Designing a minibinder against an actinomycete cupin protein

The target is the (S)-ureidoglycine aminohydrolase cupin domain-containing protein from Actinomycetes.

Target sequence: MNVIHNVAEITWPEPAEIAADRVTSGSPTASTLTLHSTKAAEFGLWYSTPGAFTTNHEGYEEYFHVIEGEGELVRDDGSRIPLIAGTTVYLEAGWRGRWVIRKTIIKSYTTVVGV

Starting minibinder sequence: SDDEDYEGLSLDEKKEKIAKLMKKLARDPDKPGMPIYIVYIADKMGLSDDEFAEVLIRVIKSLSPKQAKNLYESLKRFVPENEELDELMEEIYQ

Predicted starting complex, target first:
Amino acid sequence: MNVIHNVAEITWPEPAEIAADRVTSGSPTASTLTLHSTKAAEFGLWYSTPGAFTTNHEGYEEYFHVIEGEGELVRDDGSRIPLIAGTTVYLEAGWRGRWVIRKTIIKSYTTVVGV
Amino acid sequence: SDDEDYEGLSLDEKKEKIAKLMKKLARDPDKPGMPIYIVYIADKMGLSDDEFAEVLIRVIKSLSPKQAKNLYESLKRFVPENEELDELMEEIYQ
Repeated sequence: MNVIHNVAEITWPEPAEIAADRVTSGSPTASTLTLHSTKAAEFGLWYSTPGAFTTNHEGYEEYFHVIEGEGELVRDDGSRIPLIAGTTVYLEAGWRGRWVIRKTIIKSYTTVVGV
Repeated sequence: SDDEDYEGLSLDEKKEKIAKLMKKLARDPDKPGMPIYIVYIADKMGLSDDEFAEVLIRVIKSLSPKQAKNLYESLKRFVPENEELDELMEEIYQ
């Protein structure tokens, strides 16, 4: 499926727990709906319920837009990027940090490899 | 760029590297960039579609049903039709 007109149309795949070794707080779960893939990029939607967990963009960069929810990204140096509806973020390949989610975040994302 | 030299690896070493990435994805399917990264690395290593599917089947057989489902759903769009894989997943989804 390549078109979603609003969040109410999203049929999420079965959600999964964030891997325990990444979780730093809470019991976040996530789901990914892939809208389209090429050999170089993937486009889709993702959510996570409240909690905190680490992330590592091994070999890919990401551009995402927050559709709804509230939280922040925390960089390795401790600085924070607030996430609210309308926030747009670019994260380079190799980026490491932590999600802190206070209200379930839904994002629209693109990931790109070969960088 | 993160362009590693794979020319010195045997076929078995290439398959093992891909298998390790597949196991990471199976445990942690919420990383949307990981599926295409795995496919990208397999292509850089020169693995054929059949070799990629072989590794996927081997890894699925070593996983719990939940992790096997995670991995399959993440990578199935990149794998050619494969009777052995179809039969394996039918059993797991029972």

All structures and changes in binding described here come from computation, not from measurement.

1. What do K15F and D30W do to the starting design? They are predicted to improve binding, so this variant becomes the reference, the best design so far and the basis for further mutations. In the binder's loop, Asp30 touches target Ile18 and forms a salt bridge with Arg22. Trp30 instead spreads across the target's Pro13, Pro15, Ala16 and Ala30 to Thr32, and hydrogen-bonds to its Glu14 backbone. Covering this surface with a broad ring probably explains the gain, since binder position 15, in helix 1, has no steady contact either way, but the mutations are not tested separately.

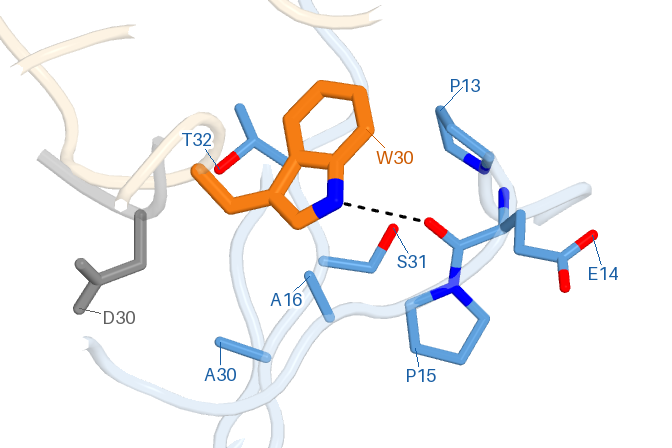
D30W beside target Pro13, Pro15, Ala16 and Thr32, with the old side chain in gray, the new one in orange and target residues in blue. Dashes in these pictures mark polar contacts in a single prediction; only those that persist from model to model count as bonds in the text.

2. How does the reference respond to D28V, M34E and R77I? The trio is expected to hurt badly. Two salt bridges disappear: binder Asp28, in the loop, with target Arg22, and binder Arg77, in helix 4, with target Glu42. The binder's Lys31 now sits close to the like charge of Arg22, its Trp30 loses contacts, and its Glu34 only grazes target Tyr60. Disturbed charge pairing is a plausible cause.

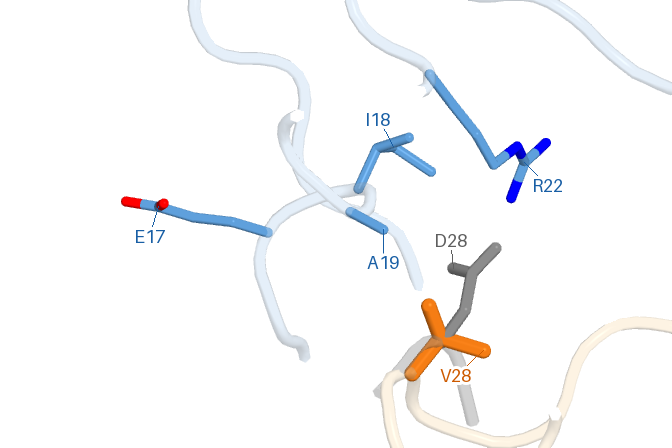
D28V with target Glu17, Ile18, Ala19 and Arg22.

3. What happens with K24M and G33F? Binding is predicted to be severely impaired, and the binder cannot be placed reliably on the target. In the reference, Lys24 of binder helix 1 pairs with target Glu58, while the backbone of binder Gly33, in the loop, hydrogen-bonds to target Glu42. Methionine cannot keep the salt bridge, and a phenyl ring may not fit where glycine sits.

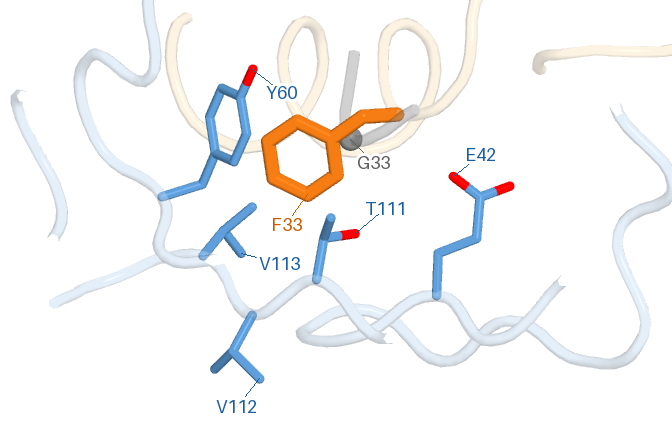
G33F with target Glu42, Tyr60 and Thr111.

4. What about D28I with I36F? This pair is predicted to destabilize the complex greatly, leaving no trustworthy bound structure. Isoleucine removes the charge that binder Asp28 offers target Arg22. Binder Ile36, in helix 2, normally nestles among target Ala41, Glu42, Thr111 and Val113, where a rigid aromatic ring could be too bulky.

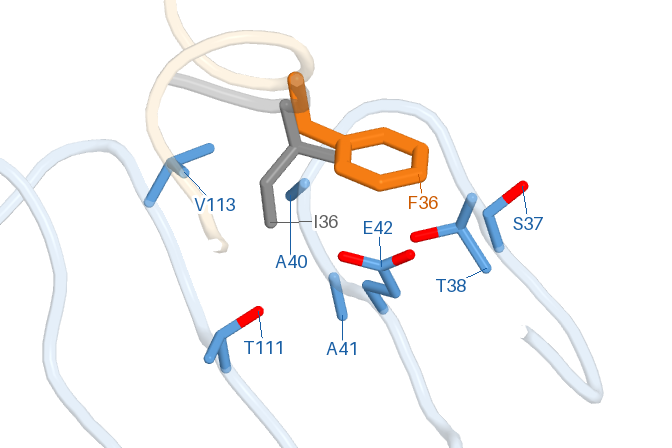
I36F with target Ala41, Glu42, Thr111 and Val113.

5. How do K24Q and G33L fare? They are expected to hurt severely, and no binding arrangement emerges with confidence. As in trial 3, the binder gives up the charge facing target Glu58 and acquires a side chain at position 33. Because the same two positions change, these trials cannot tell the effects apart.

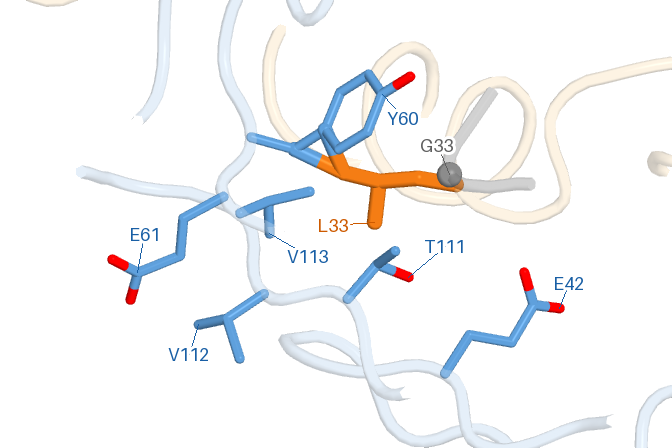
G33L with target Glu42, Tyr60, Glu61 and Thr111.

6. What comes of changing the loop with P29V, W30L and P32S? The mutations are predicted to impair binding sharply. Binder Val29 loses the proline's contact with target Ala16, and binder Leu30 reaches only the target's Ala16, Ile18 and Ala30. Binder Ser32 still touches target Tyr109, but lets go of the target's Trp46 and the backbone hydrogen bond to its Tyr60. The loop covers less of the target and, without two prolines, is probably floppier too.

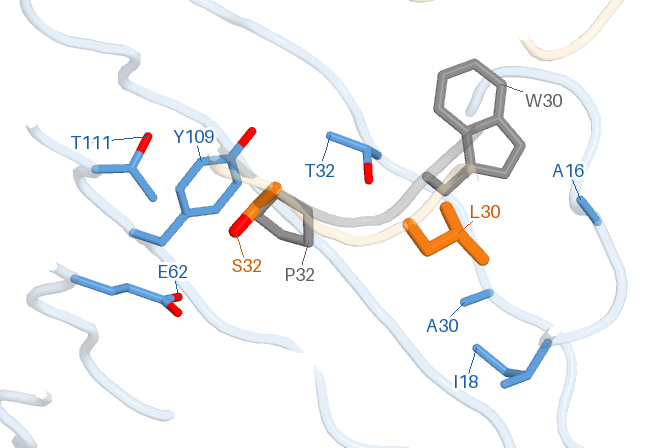
W30L and P32S with target Ala16, Ile18, Ala30 and Tyr109.

7. Do P35V and I36M, both in helix 2, make a difference? Predicted binding is essentially unchanged, and the reference stays. Binder Pro35 only brushes target Glu42, so valine has little contact to lose. Binder Met36 keeps target Glu42 and trades the isoleucine's other neighbors for target Lys39, while binder Gly33 loses its hydrogen bond. A flexible, nonpolar chain seems tolerable at position 36.

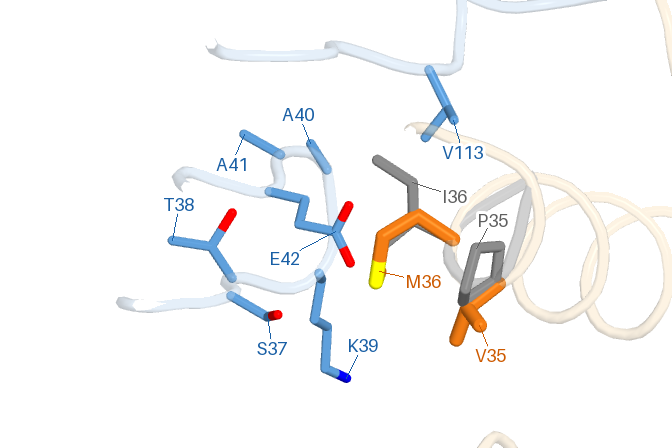
I36M and P35V with target Lys39, Ala41, Glu42 and Val113.

8. What if helix 2 takes two aromatic residues, through M34Y and I36W? The complex is predicted to be strongly destabilized, with no dependable placement of the binder. In the reference, binder Met34 merely skims target Glu58 and Tyr60, whereas binder Ile36 is closely surrounded. Together with trial 4, this suggests that position 36 lacks room for a ring, though Tyr34 could also contribute.

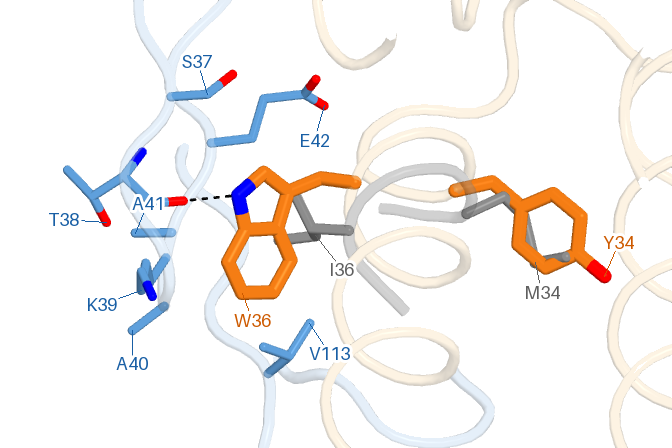
I36W and M34Y with target Ser37 to Glu42 and Val113.

9. What is the effect of K31Q and I38T? They are expected to help, and both enter the reference. In the binder's loop, Gln31 rests against target Arg22 as the lysine does, though without the hydrogen bond to the target's Asn56 backbone. Removing a positive charge beside arginine may relieve repulsion. Binder position 38, in helix 2, has no lasting target contact, so any effect there is presumably indirect. Elsewhere, contacts are both gained and lost.

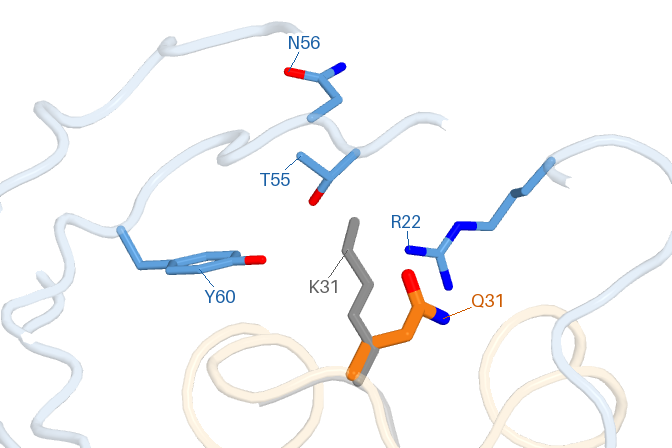
K31Q with target Arg22, Thr55, Asn56 and Tyr60.

10. Where do D28F, W30D and Q31L lead? They are predicted to impair binding heavily. Binder Phe28 lies against target Ala19, Asp21 and Arg22 but cannot form a salt bridge. Binder Asp30 takes over that pairing with Arg22, abandoning the tryptophan's broad patch. The binder's Leu31 makes only glancing contacts, and its Pro29 and Pro32 both lose some of theirs. A relocated salt bridge apparently cannot make up for the lost packing.

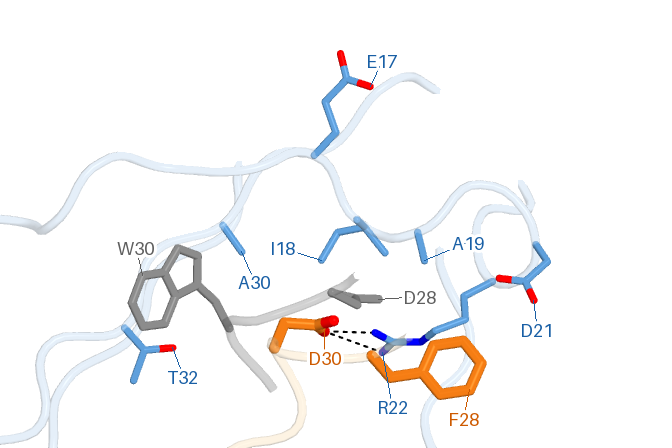
W30D and D28F with target Ile18, Ala19, Asp21 and Arg22.

11. How does D28G combine with Q31F? The pair is predicted to destabilize the complex. Binder Phe31 gains contact with target Ile18, Phe53 and Thr55, but binder Gly28 holds only a backbone hydrogen bond to target Ala19, with no salt bridge. Binder Trp30 also slips away from target Pro13 to Pro15. The new packing seems to be worth less than the interactions given up.

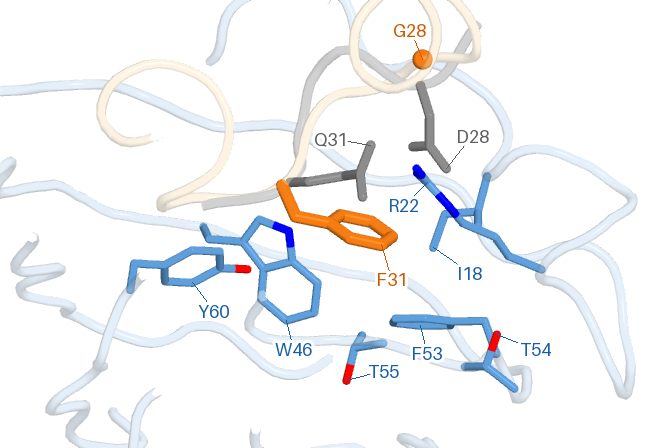
Q31F and D28G with target Ile18, Arg22, Phe53 and Thr55.

12. What follows from Q31R, G33I and Y37E? These are expected to hurt a great deal, and the bound structure is too uncertain to read. Each is a suspect. Binder Arg31 returns a positive charge to the vicinity of target Arg22, and binder Ile33 adds bulk at the glycine. Binder Tyr37, in helix 2, leans on target Glu58 and Gly59, so glutamate there could set one acid against another.

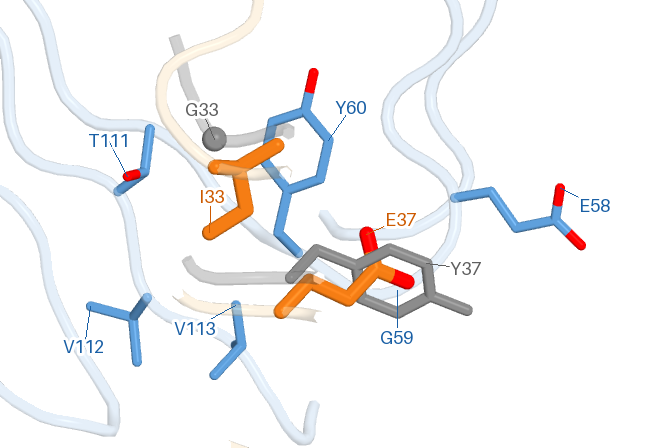
Y37E and G33I with target Glu58, Gly59, Tyr60 and Thr111.

13. What do D2L, N70Q and R77T bring? They are predicted to stabilize the complex, and all three are carried forward. In binder helix 4, Thr77 gives up the arginine's salt bridge to target Glu42 and its hydrogen bonds to target Thr34 and Ser37. However, binder Phe78 now settles against Thr34 and Glu42, and binder Gly33 regains its backbone hydrogen bond to that glutamate. The smaller residue may let both fit more closely. Binder Leu2 has no steady contact and binder Gln70 just brushes target Ala16, although either could share the credit.

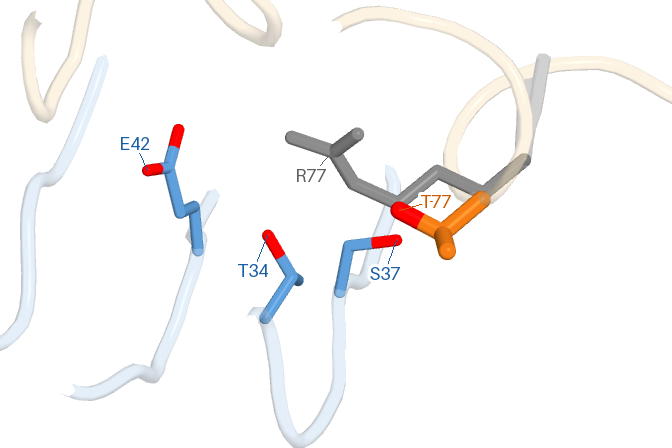
R77T with target Thr34, Ser37 and Glu42.

14. How do D28N, W30D and M34L compare with this reference? They are predicted to impair binding. Binder Asn28 reduces the salt bridge with target Arg22 to a hydrogen bond. Binder Asp30 hydrogen-bonds to target Thr32 but no longer covers the target's Pro13 to Ala16, and binder Leu34 scarcely reaches target Tyr60, against which methionine rests. New polar contacts, including a salt bridge from binder Lys24 to target Glu58, appear insufficient to compensate.

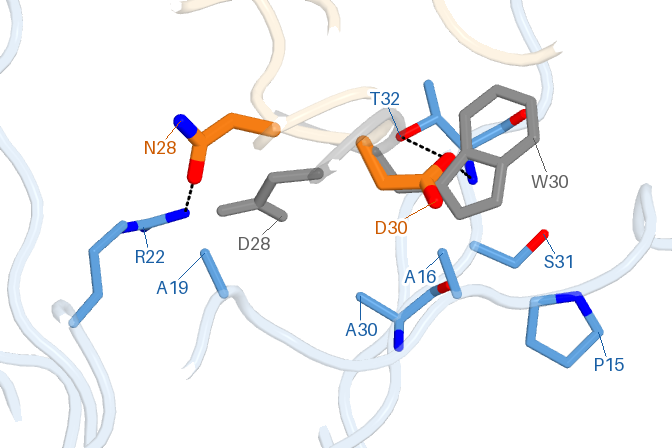
W30D and D28N with target Arg22, Ala30, Ser31 and Thr32.

15. What results from G33Q and I36M? The prediction is a greatly destabilized complex, with no clear position for the binder. Methionine at binder position 36 is tolerated in trial 7, so suspicion falls on the loss of binder Gly33. Even a polar side chain may keep this stretch of backbone from approaching target Glu42.

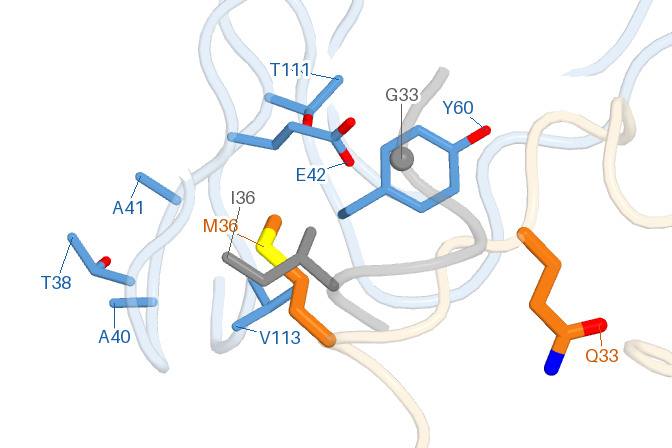
I36M and G33Q with target Ala40, Ala41, Glu42 and Tyr60.

16. And G33L paired with M34E? This combination is expected to hurt severely, and it yields no credible bound model. Glutamate replaces the binder methionine lying against target Tyr60, and leucine replaces the glycine bonded to target Glu42. Binder Lys24 is intact here, unlike in trial 5, which strengthens the case that the shared G33L is damaging.

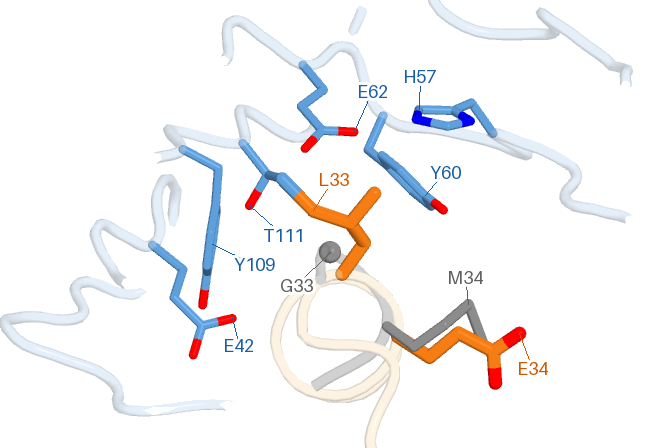
G33L and M34E with target Glu42, Tyr60, Glu62 and Tyr109.

17. What does the target make of P32E and I36M? Binding is predicted to be greatly impaired, which the contacts do not readily explain. Binder Glu32 keeps the proline's partners and adds a hydrogen bond to target Trp46 and a salt bridge to target Lys107, while binder Met36 broadens its packing. Possible costs are burying a charge near target Glu62 and losing proline's rigidity. The binder's Asp28 and Tyr37 also shed some contact.

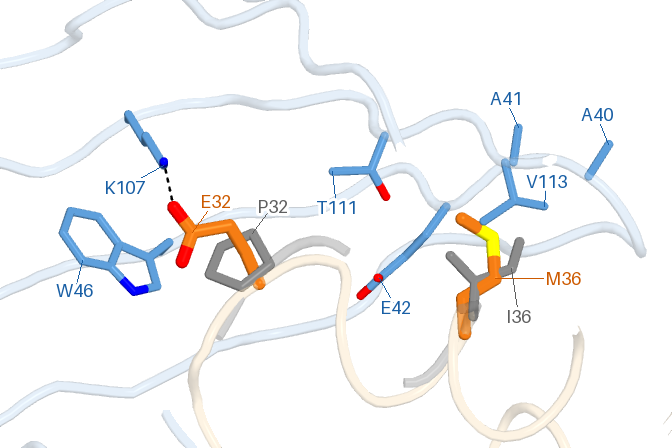
P32E and I36M with target Glu42, Trp46, Lys107 and Val113.

18. How do Q31A, I36T and Y40F turn out? They are expected to hurt. Binder Ala31 hardly reaches target Arg22. In helix 2, binder Thr36 keeps the isoleucine's neighbors and adds hydrogen bonds to target Glu42, while binder Phe40 meets target Val113 and Gly114 just as tyrosine does. Smaller side chains at positions 31 and 36 may lose more in buried surface than the hydrogen bonds return.

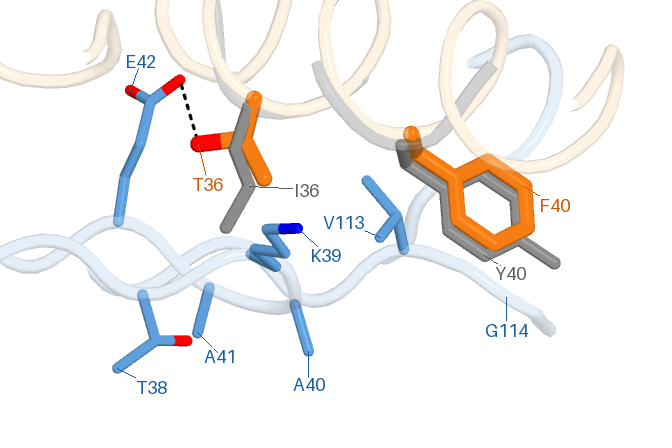
I36T and Y40F with target Ala40, Glu42, Val113 and Gly114.

The best design overall comes from trial 13. It carries D2L, K15F, D30W, K31Q, I38T, N70Q and R77T, has a confidently modelled interface, and is predicted to bind far better than the start.

Final sequence: SLDEDYEGLSLDEKFEKIAKLMKKLARDPWQPGMPIYTVYIADKMGLSDDEFAEVLIRVIKSLSPKQAKQLYESLKTFVPENEELDELMEEIYQ

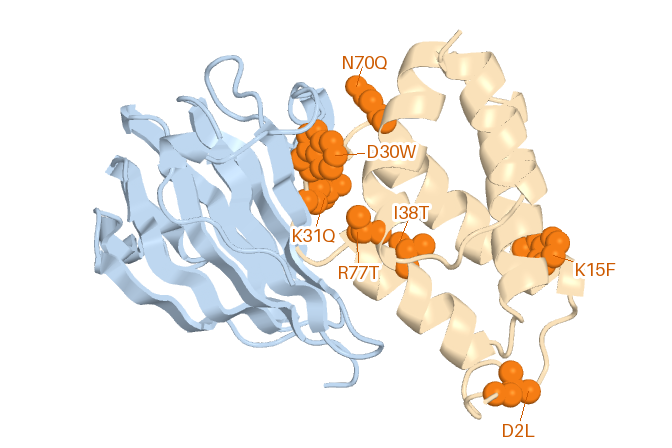
The whole final complex, with the target in pale blue, the binder in pale orange and side chains that differ from the start as orange spheres.

What does this target want from a binder? The predictions favor an interface built around the binder's loop from position 28 to 33, although mutations always come in groups, so each preference is an inference. They favor an acid at 28 to pair with target Arg22, a neutral, polar glutamine at 31 beside that arginine, and tryptophan at 30 to span the target's Pro13 to Ala16 and Ala30 to Thr32. Proline suits position 29, against target Ala16, and position 32, against target Trp46 and Tyr109. Position 33 is best left as glycine, since no variant replacing it can be placed reliably.

Beyond the loop, the predictions favor methionine at binder position 34 against target Tyr60, and a medium-sized nonpolar residue at 36 near target Ala40 to Glu42. Aromatic residues complete the interface: binder Tyr37 on target Glu58 and Gly59, binder Tyr40 on target Val113 and Gly114, and binder Phe78 on target Thr34, Ser37 and Glu42, with a small threonine next to it at 77. The binder changes to avoid are any side chain at 33, a ring at 36, a smaller residue at 30, a positive charge at 31, and the loss of Asp28 or Pro32, even when the replacement offers new contacts.